Antibody mutations at the surface of a helix-turn-helix protein

The target is a sigma factor-like helix-turn-helix DNA-binding protein from Limosilactobacillus: MDSKQQIKQAVQVSKLYYLDGATQAEIGKKLNLSRPTISRLLQFAREKNIVKISINDPLSNIEDLQHQLKKVSTKGCHY

The starting antibody Fv, numbered sequentially along its heavy (H:) and light (L:) chains, is: VH: QVQLQQSGAEVKKPGESLKISCKGSGYTATYSIDGWVRQMPGKGLEWMGIISDYSGTIRYSPSFQGQVTISADKSISTAYMQWSSLKASDTAMYYCARKEVILVGDIITITPDAFDIWGQGTMVTVSS VL: DIQMTQSPSTLSASVGDRVTITCRASQSIGDALAWYQQKPGKAPKLLIYQASTLQSGVPSRFSGSESGTEFTLTISSLQPDDFATYYCQQSESLPLTFGQGTKLEIK

Co-folded model of the target and the binder:
Amino acid sequence: MDSKQQIKQAVQVSKLYYLDGATQAEIGKKLNLSRPTISRLLQFAREKNIVKISINDPLSNIEDLQHQLKKVSTKGCHY
Amino acid sequence: QVQLQQSGAEVKKPGESLKISCKGSGYTATYSIDGWVRQMPGKGLEWMGIISDYSGTIRYSPSFQGQVTISADKSISTAYMQWSSLKASDTAMYYCARKEVILVGDIITITPDAFDIWGQGTMVTVSS
Amino acid sequence: DIQMTQSPSTLSASVGDRVTITCRASQSIGDALAWYQQKPGKAPKLLIYQASTLQSGVPSRFSGSESGTEFTLTISSLQPDDFATYYCQQSESLPLTFGQGTKLEIK
């Protein structure tokens, strides 16, 4: 599996796992992938910062919140 | 600092309907996955189901499939559990729990990979 | 369904003791295991996720480990505040399942 395809699969698997709430078993069945492959792709997603785990770090949380606030309101608030 | 506030305790008779709620407050994520857990008096925890407000997908435990309806209204950060006809065996404490997910472009940020935010519980008593 | 078998069902220990609680999965779940603490009249509280990662704000005397399908929660030096019931939960496959719980009693 080349690097571009691995990134694409890691994004797909991560969206199913973290956004849809699918279990690894469900993802494996849906995508016809083995459980070791799903686990490896989830780990790959974390290693490549496709998925970030926020550990109640005030500086990190502030940066994430600032990005979210820009997404929600920035253009609407500037008249 | 997200908090989950559940609706108040309920005393019902067999055959009555009921809808309980779990409302999030505080500065929150883009999406969430909400779960429901039953605890019968003096017993352990039982997973009932989860709902994603990203996809709308609902996953029920087989033990509760067809027995309850899980739903959510993302616009008010609220999840619901609903019975069309309560039984005495539905007497239990019901907890909601939430996983928060922040999505910025294609980058997913999570707190833990487990339910870390819990409501205070809703006691439901069903008796004649 | 994946069965999670906890042992012991009840554990009595003194302040300062090292305490271990075991949870065994009926099949492989990787690291998809969480530990929860529940005190009487309160909601469960997440202690550990991914088998061994300590949740923020949880005292460092709590730790988790895994070996195959066996998972262990350890409290290195028991405190009075640790009186509670402890549950494991697997999230590898549906249905999500809890262990039956371990009640920790402190003298």

Every structure and every effect on binding described here comes from computation, and none has been measured in the laboratory.

1. What happens with H:D106->E + L:A32->N? The pair is predicted to boost binding. In CDR-H3, the longer acid keeps the salt bridge to target K15. In CDR-L1, alanine has no steady partner, whereas the asparagine amide forms a hydrogen bond to target Q24. The pose also shifts, bringing H:I108 against target L19. The new bond is a plausible cause, though neither mutation is tested alone. Both enter the parent sequence, the design on which the next step builds.

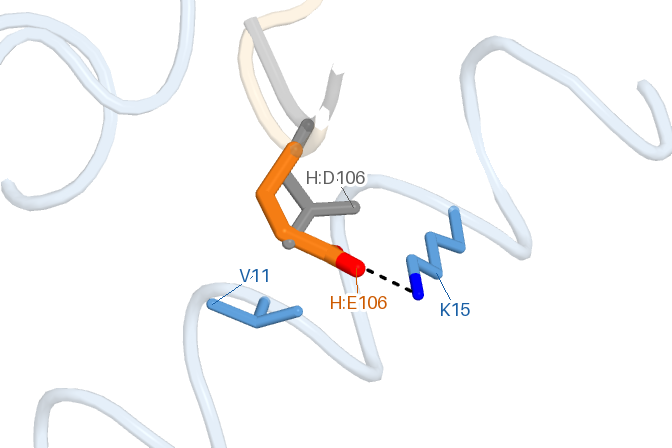
H:D106->E beside target V11 and K15, with the old side chain gray, the new one orange and target residues blue. Dashes in these pictures mark polar contacts in a single prediction; a bond that most other predictions lack is treated as absent in the text.

2. How does a larger side chain in CDR-L3, L:L94->Y, fare? It is predicted to be harmful. Tyrosine keeps leucine's contacts with target T23 and E26 and adds a hydrogen bond to the backbone of target G21. But the antibody moves: despite some new contacts elsewhere, H:I33 leaves target G21, and H:R59 stops resting against target A22 and E26. The ring may cost its neighbors more than it gains, and leucine stays.

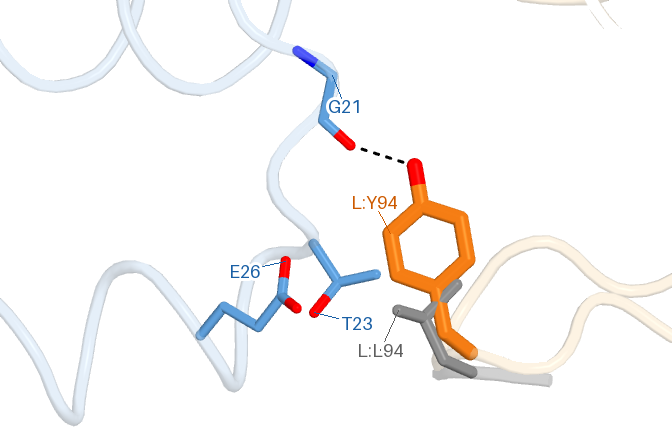
L:L94->Y with target G21, T23 and E26, the old binder superimposed on the new pose.

3. What does H:T28->Q do in CDR-H1? It is predicted to be harmless, but no help. Neither threonine nor the longer glutamine holds a lasting contact with the target, which probably explains the indifference. The parent sequence is unchanged.

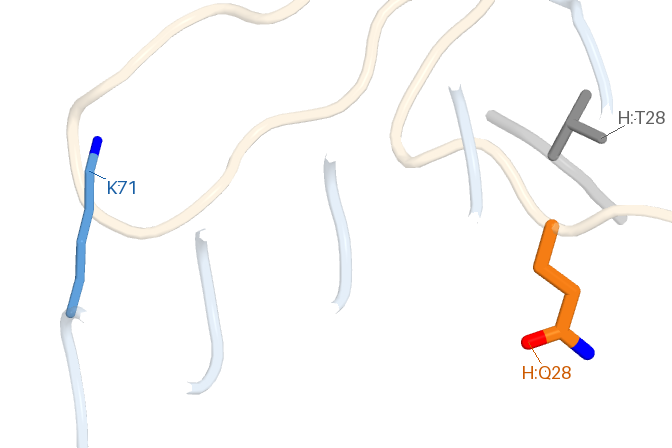
H:T28->Q shown with target K71.

4. How does CDR-L1 take L:G30->E + L:N32->H? This variant is expected to be a much weaker binder and is dropped. Glycine only grazes target R35, and glutamate merely brushes target Q24, R35, P36 and S39. Histidine keeps the hydrogen bond to target Q24 and leans against that residue. These contacts do not explain so large a loss. The pose shifts, perhaps because the loop gives up a flexible glycine while gaining bulk.

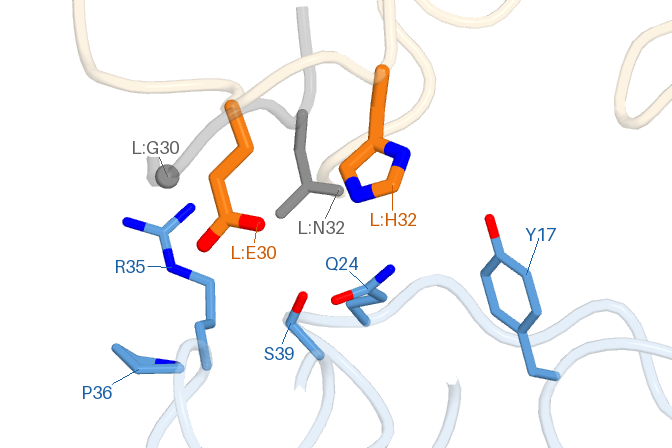
L:G30->E + L:N32->H with target Y17, Q24, R35, P36 and S39.

5. What if two side chains shrink, with H:I33->V + L:N32->A? The combination is predicted to diminish binding. Valine in CDR-H1 still sits against target G21, as isoleucine does, but alanine gives up the hydrogen bond to target Q24 and only skims target R35. This fits a useful role for L:N32, although the smaller valine may share the blame. Neither mutation is kept.

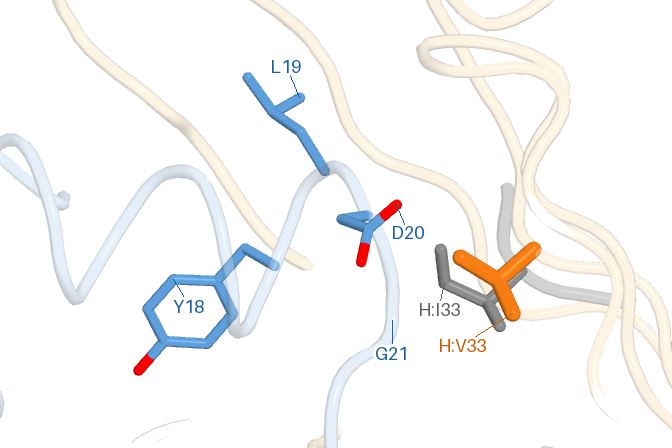
H:I33->V with target Y18, L19, D20 and G21.

6. What does a charge do at that CDR-H1 position, in H:I33->E? It is predicted to be very harmful. Isoleucine covers target G21, whereas the glutamate variant cannot be placed reliably on the target. A likely reason is that a carboxylate is costly to bury, especially near the acidic target D20. The parent sequence keeps isoleucine.

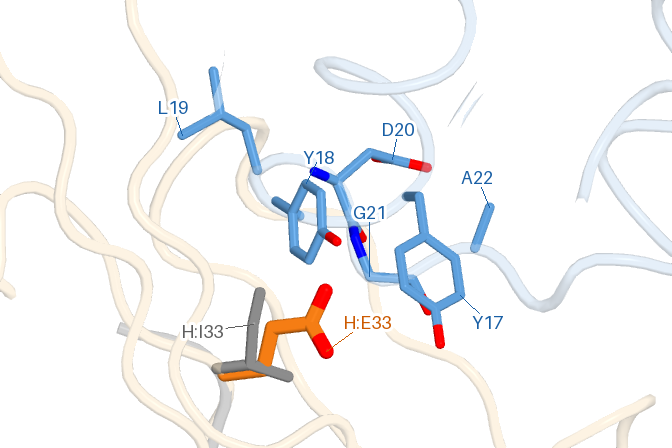
H:I33->E laid onto the earlier design's pose, with target Y17 through A22.

7. What comes of trading a ring for a flexible chain in CDR-H2, with H:Y54->M? A far weaker binder is expected. Tyrosine lies against target L19, and with methionine the modelled arrangement becomes uncertain. Since methionine is also hydrophobic, the site seems to need something more, possibly the broad, rigid face of the ring. Tyrosine stays.

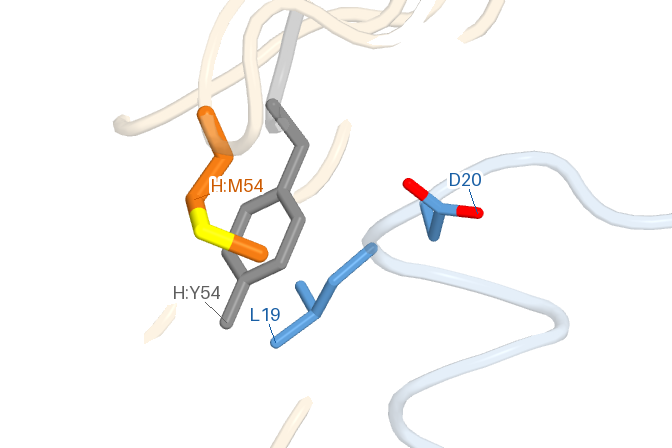
H:Y54->M with target L19 and D20.

8. And H:Y54->D + H:E106->N, which adds one acid and removes another? Together they are predicted to diminish binding sharply, and no dependable complex emerges. In the parent sequence these positions cover target L19 and pair with target K15. Aspartate would put a charge beside that leucine and near target D20, while neutral asparagine cannot form a salt bridge. Either could matter, and both are discarded.

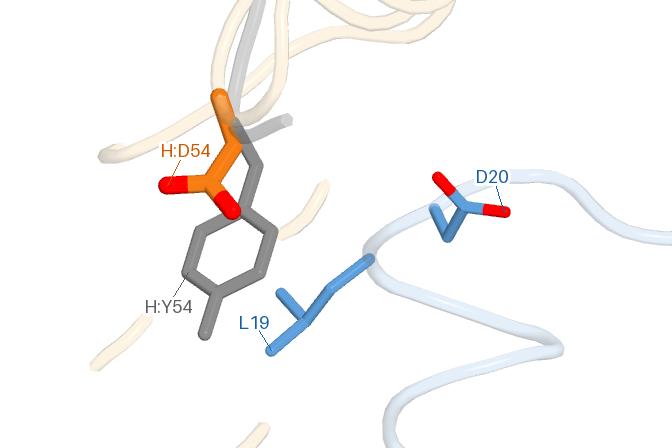
H:Y54->D laid onto the earlier design's pose, with target L19 and D20.

9. What follows when CDR-H3 gains a hydroxyl through H:I110->T? The mutation is predicted to be helpful and joins the parent sequence. Threonine, branched like isoleucine, keeps the contact with target Y18 and the backbone hydrogen bonds to the target strand at K52 and S54. The pose shifts so that H:Y27 meets target L59 and H:Y31 meets target L19. However, H:I107 slips away from target K52, and H:E100 nears the like-charged target D57. With local contacts unchanged, the gain may come from the overall repositioning.

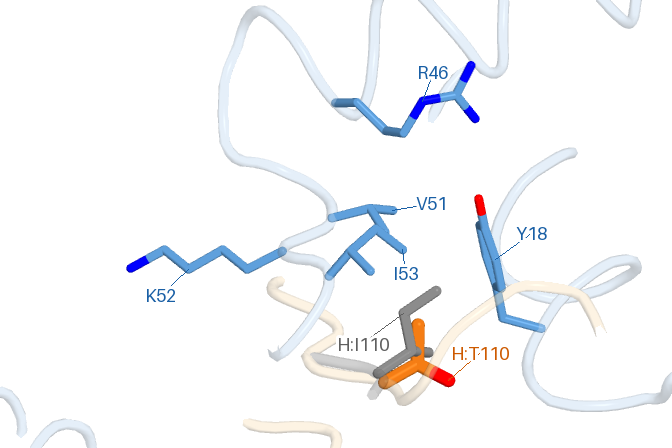
H:I110->T with target Y18, R46, V51, K52 and I53.

10. How does CDR-H2 respond to H:Y54->L + H:T57->P? The pair is predicted to be severely harmful, leaving no trustworthy pose. Leucine replaces the ring that lies on target L19. Proline removes the hydroxyl that bonds to target D20 and may also distort the loop. Their effects cannot be separated, and the parent sequence stands.

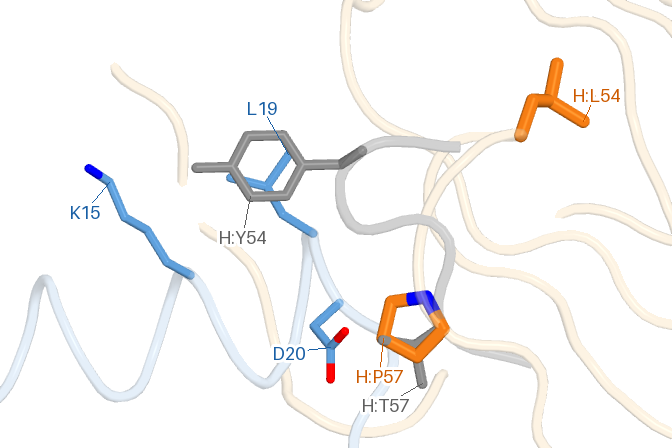
H:Y54->L + H:T57->P laid onto the earlier design's pose, with target K15, L19 and D20.

11. What about H:E106->D + H:P112->A, both in CDR-H3? The result is expected to be a stronger binder, and both are carried forward. Aspartate, like glutamate, touches target V11 and forms the salt bridge to target K15. Proline grazes target I53 and S54, and alanine grazes only the former. Elsewhere, L:E92 gains a backbone hydrogen bond to target T23, H:I102 loses target P58, and H:E100 no longer sits close to target D57. Relief of that repulsion may contribute, but neither mutation can claim the credit alone.

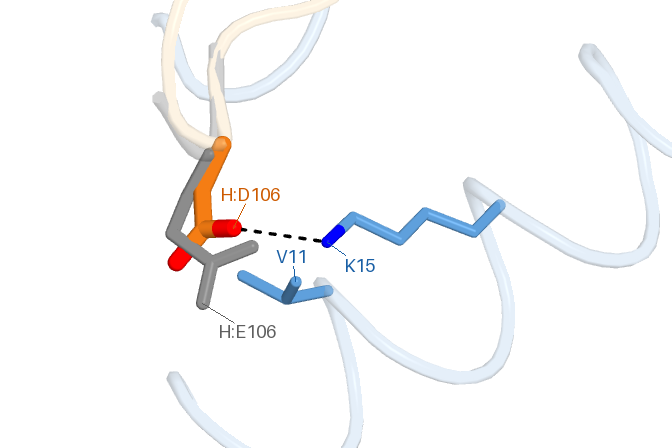
H:E106->D with target V11 and K15.

12. What happens when two side chains grow, with H:S52->N + H:I107->W? Binding is predicted to diminish greatly, and the antibody's placement becomes unreliable. The small CDR-H2 serine bonds to the backbone of target L19 and nestles against target D20, where asparagine may not fit. The CDR-H3 isoleucine has only glancing contact with target N49, I50 and K52, but a bulky tryptophan could also be disruptive. Neither is adopted.

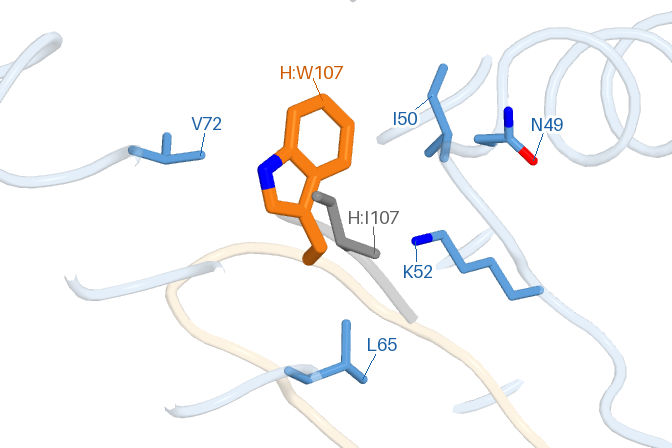
H:I107->W laid onto the earlier design's pose, with target N49, I50, K52, L65 and V72.

13. Where does H:V104->D + H:T110->I lead? This CDR-H3 pair is predicted to boost binding and enters the parent sequence. Valine has no steady partner, and aspartate only brushes target V72. Isoleucine keeps threonine's backbone bonds and its contact with target Y18, and also reaches target I53. H:T109 settles against target K52, while L:E92 loses its bond to target T23. The added nonpolar contact is a tempting explanation, but step 9 favors threonine, so the new aspartate or the altered loop around it may matter.

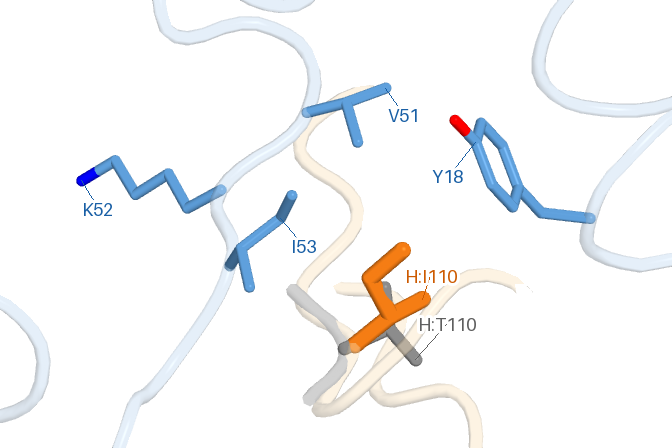
H:T110->I with target Y18, V51, K52 and I53.

14. What is the effect of H:I33->R + L:N32->L? A weaker binder is expected, so the pair is set aside. Arginine keeps isoleucine's contacts with target L19 and G21 and reaches target Y18, bonding to its backbone. Leucine touches target Q24 but cannot replace asparagine's hydrogen bond, and H:Y31 loses target L19. Those losses, or the cost of burying a charge, may outweigh the new bond.

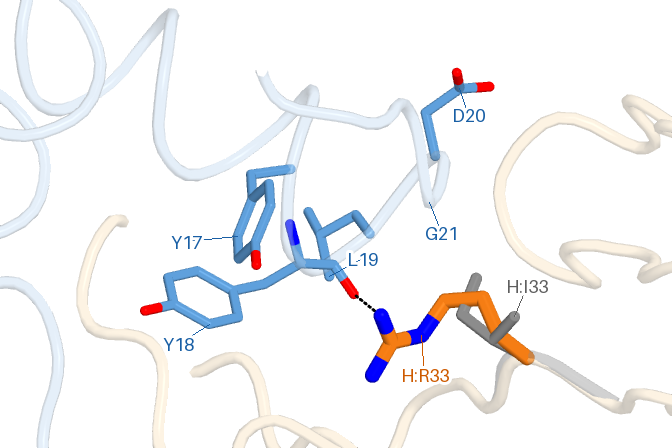
H:I33->R with target Y17 through G21.

15. How do H:Y27->K + H:I33->L play out in CDR-H1? They are predicted to leave binding about where it is. Lysine exchanges tyrosine's contact with target P58 for a salt bridge to target E63, while leucine holds target G21 but not L19. An exposed salt bridge often gains little over hydration of its separate charges, which may be the case here. The parent sequence remains as it is.

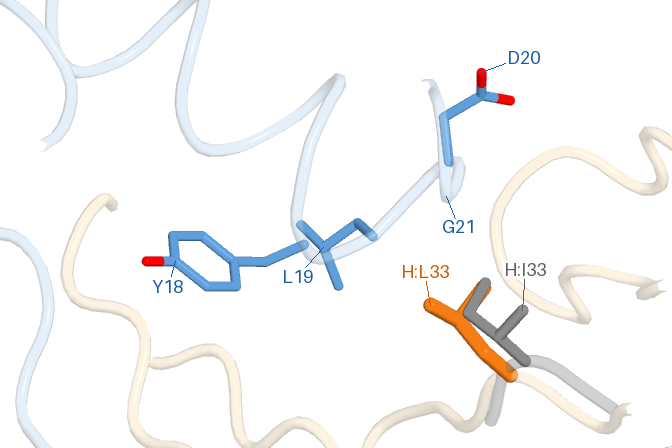
H:I33->L with target Y18, L19, D20 and G21.

16. What does removing a CDR-H2 charge with H:D53->T do? It is predicted to be neutral and is not retained. Although its neighbors in the loop engage the target, neither aspartate nor threonine does so steadily. H:R59 gains contact with target D20 while H:I33 loses target L19, with no evident net effect.

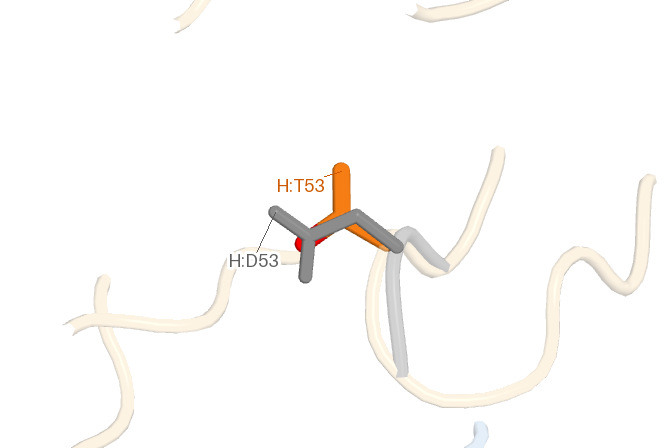
H:D53->T, the old binder superimposed on the new pose, with no target residue near enough to draw.

17. What does H:I33->L do by itself? It is predicted to be harmless, without any gain. Leucine again keeps target G21 and lets go of target L19, suggesting that nonpolar bulk over the glycine matters more than the exact branching. Isoleucine stays.

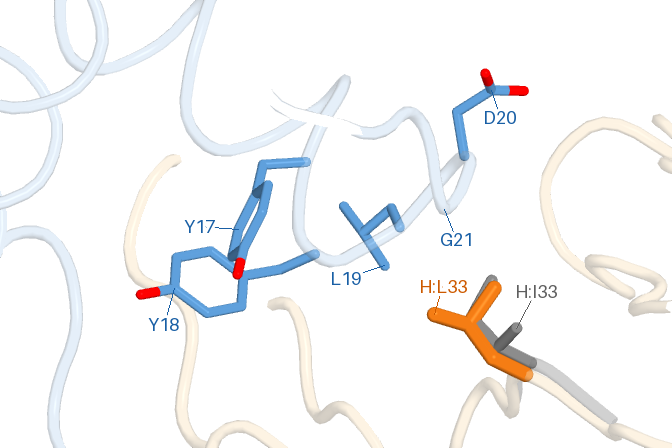
H:I33->L with target Y17 through G21.

The best design overall is the parent sequence from step 13: VH: QVQLQQSGAEVKKPGESLKISCKGSGYTATYSIDGWVRQMPGKGLEWMGIISDYSGTIRYSPSFQGQVTISADKSISTAYMQWSSLKASDTAMYYCARKEVILDGDIITITADAFDIWGQGTMVTVSS VL: DIQMTQSPSTLSASVGDRVTITCRASQSIGDNLAWYQQKPGKAPKLLIYQASTLQSGVPSRFSGSESGTEFTLTISSLQPDDFATYYCQQSESLPLTFGQGTKLEIK

It differs from the start by H:V104->D + H:P112->A + L:A32->N, since H:D106 and H:I110 have returned to their original identities. It is expected to be a far stronger binder than the starting antibody, and its interface is modelled with confidence.

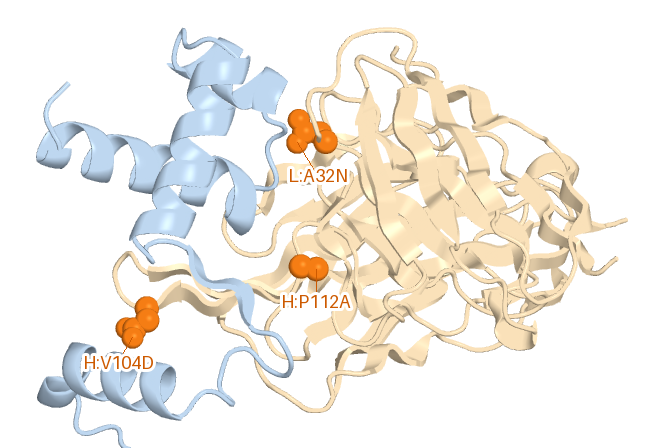
The whole final complex, with the target pale blue, the binder pale orange and side chains that differ from the start as orange spheres.

So what does this target want from a binder? The predictions favor a close fit around target L19, D20 and G21. The leucine is enclosed by aromatic and aliphatic side chains, notably H:Y54. The aspartate is met by the small hydroxyl residues H:S52, H:S55 and H:T57 and by the positive H:R59. The glycine is best covered by isoleucine or leucine at H:33.

In CDR-H3, the favored designs pair the backbones of H:108 and H:110 with target I50, K52 and S54, and lay their branched side chains against target Y18. They also keep an acid of either length at H:106 for target K15. On the light chain, they have asparagine at L:32 for target Q24, leucine at L:94 against target T23 and E26, and a glutamate at L:92, never varied here, for target R35.

The predictions argue against replacing the ring at H:54, putting an acid at H:33 or using tyrosine at L:94. Less certainly, because the mutations come in pairs, they disfavor proline at H:57 and larger residues at H:52, H:107 or L:30. Above all, they favor preserving the surrounding fit, since an extra hydrogen bond or salt bridge does not by itself ensure stronger predicted binding.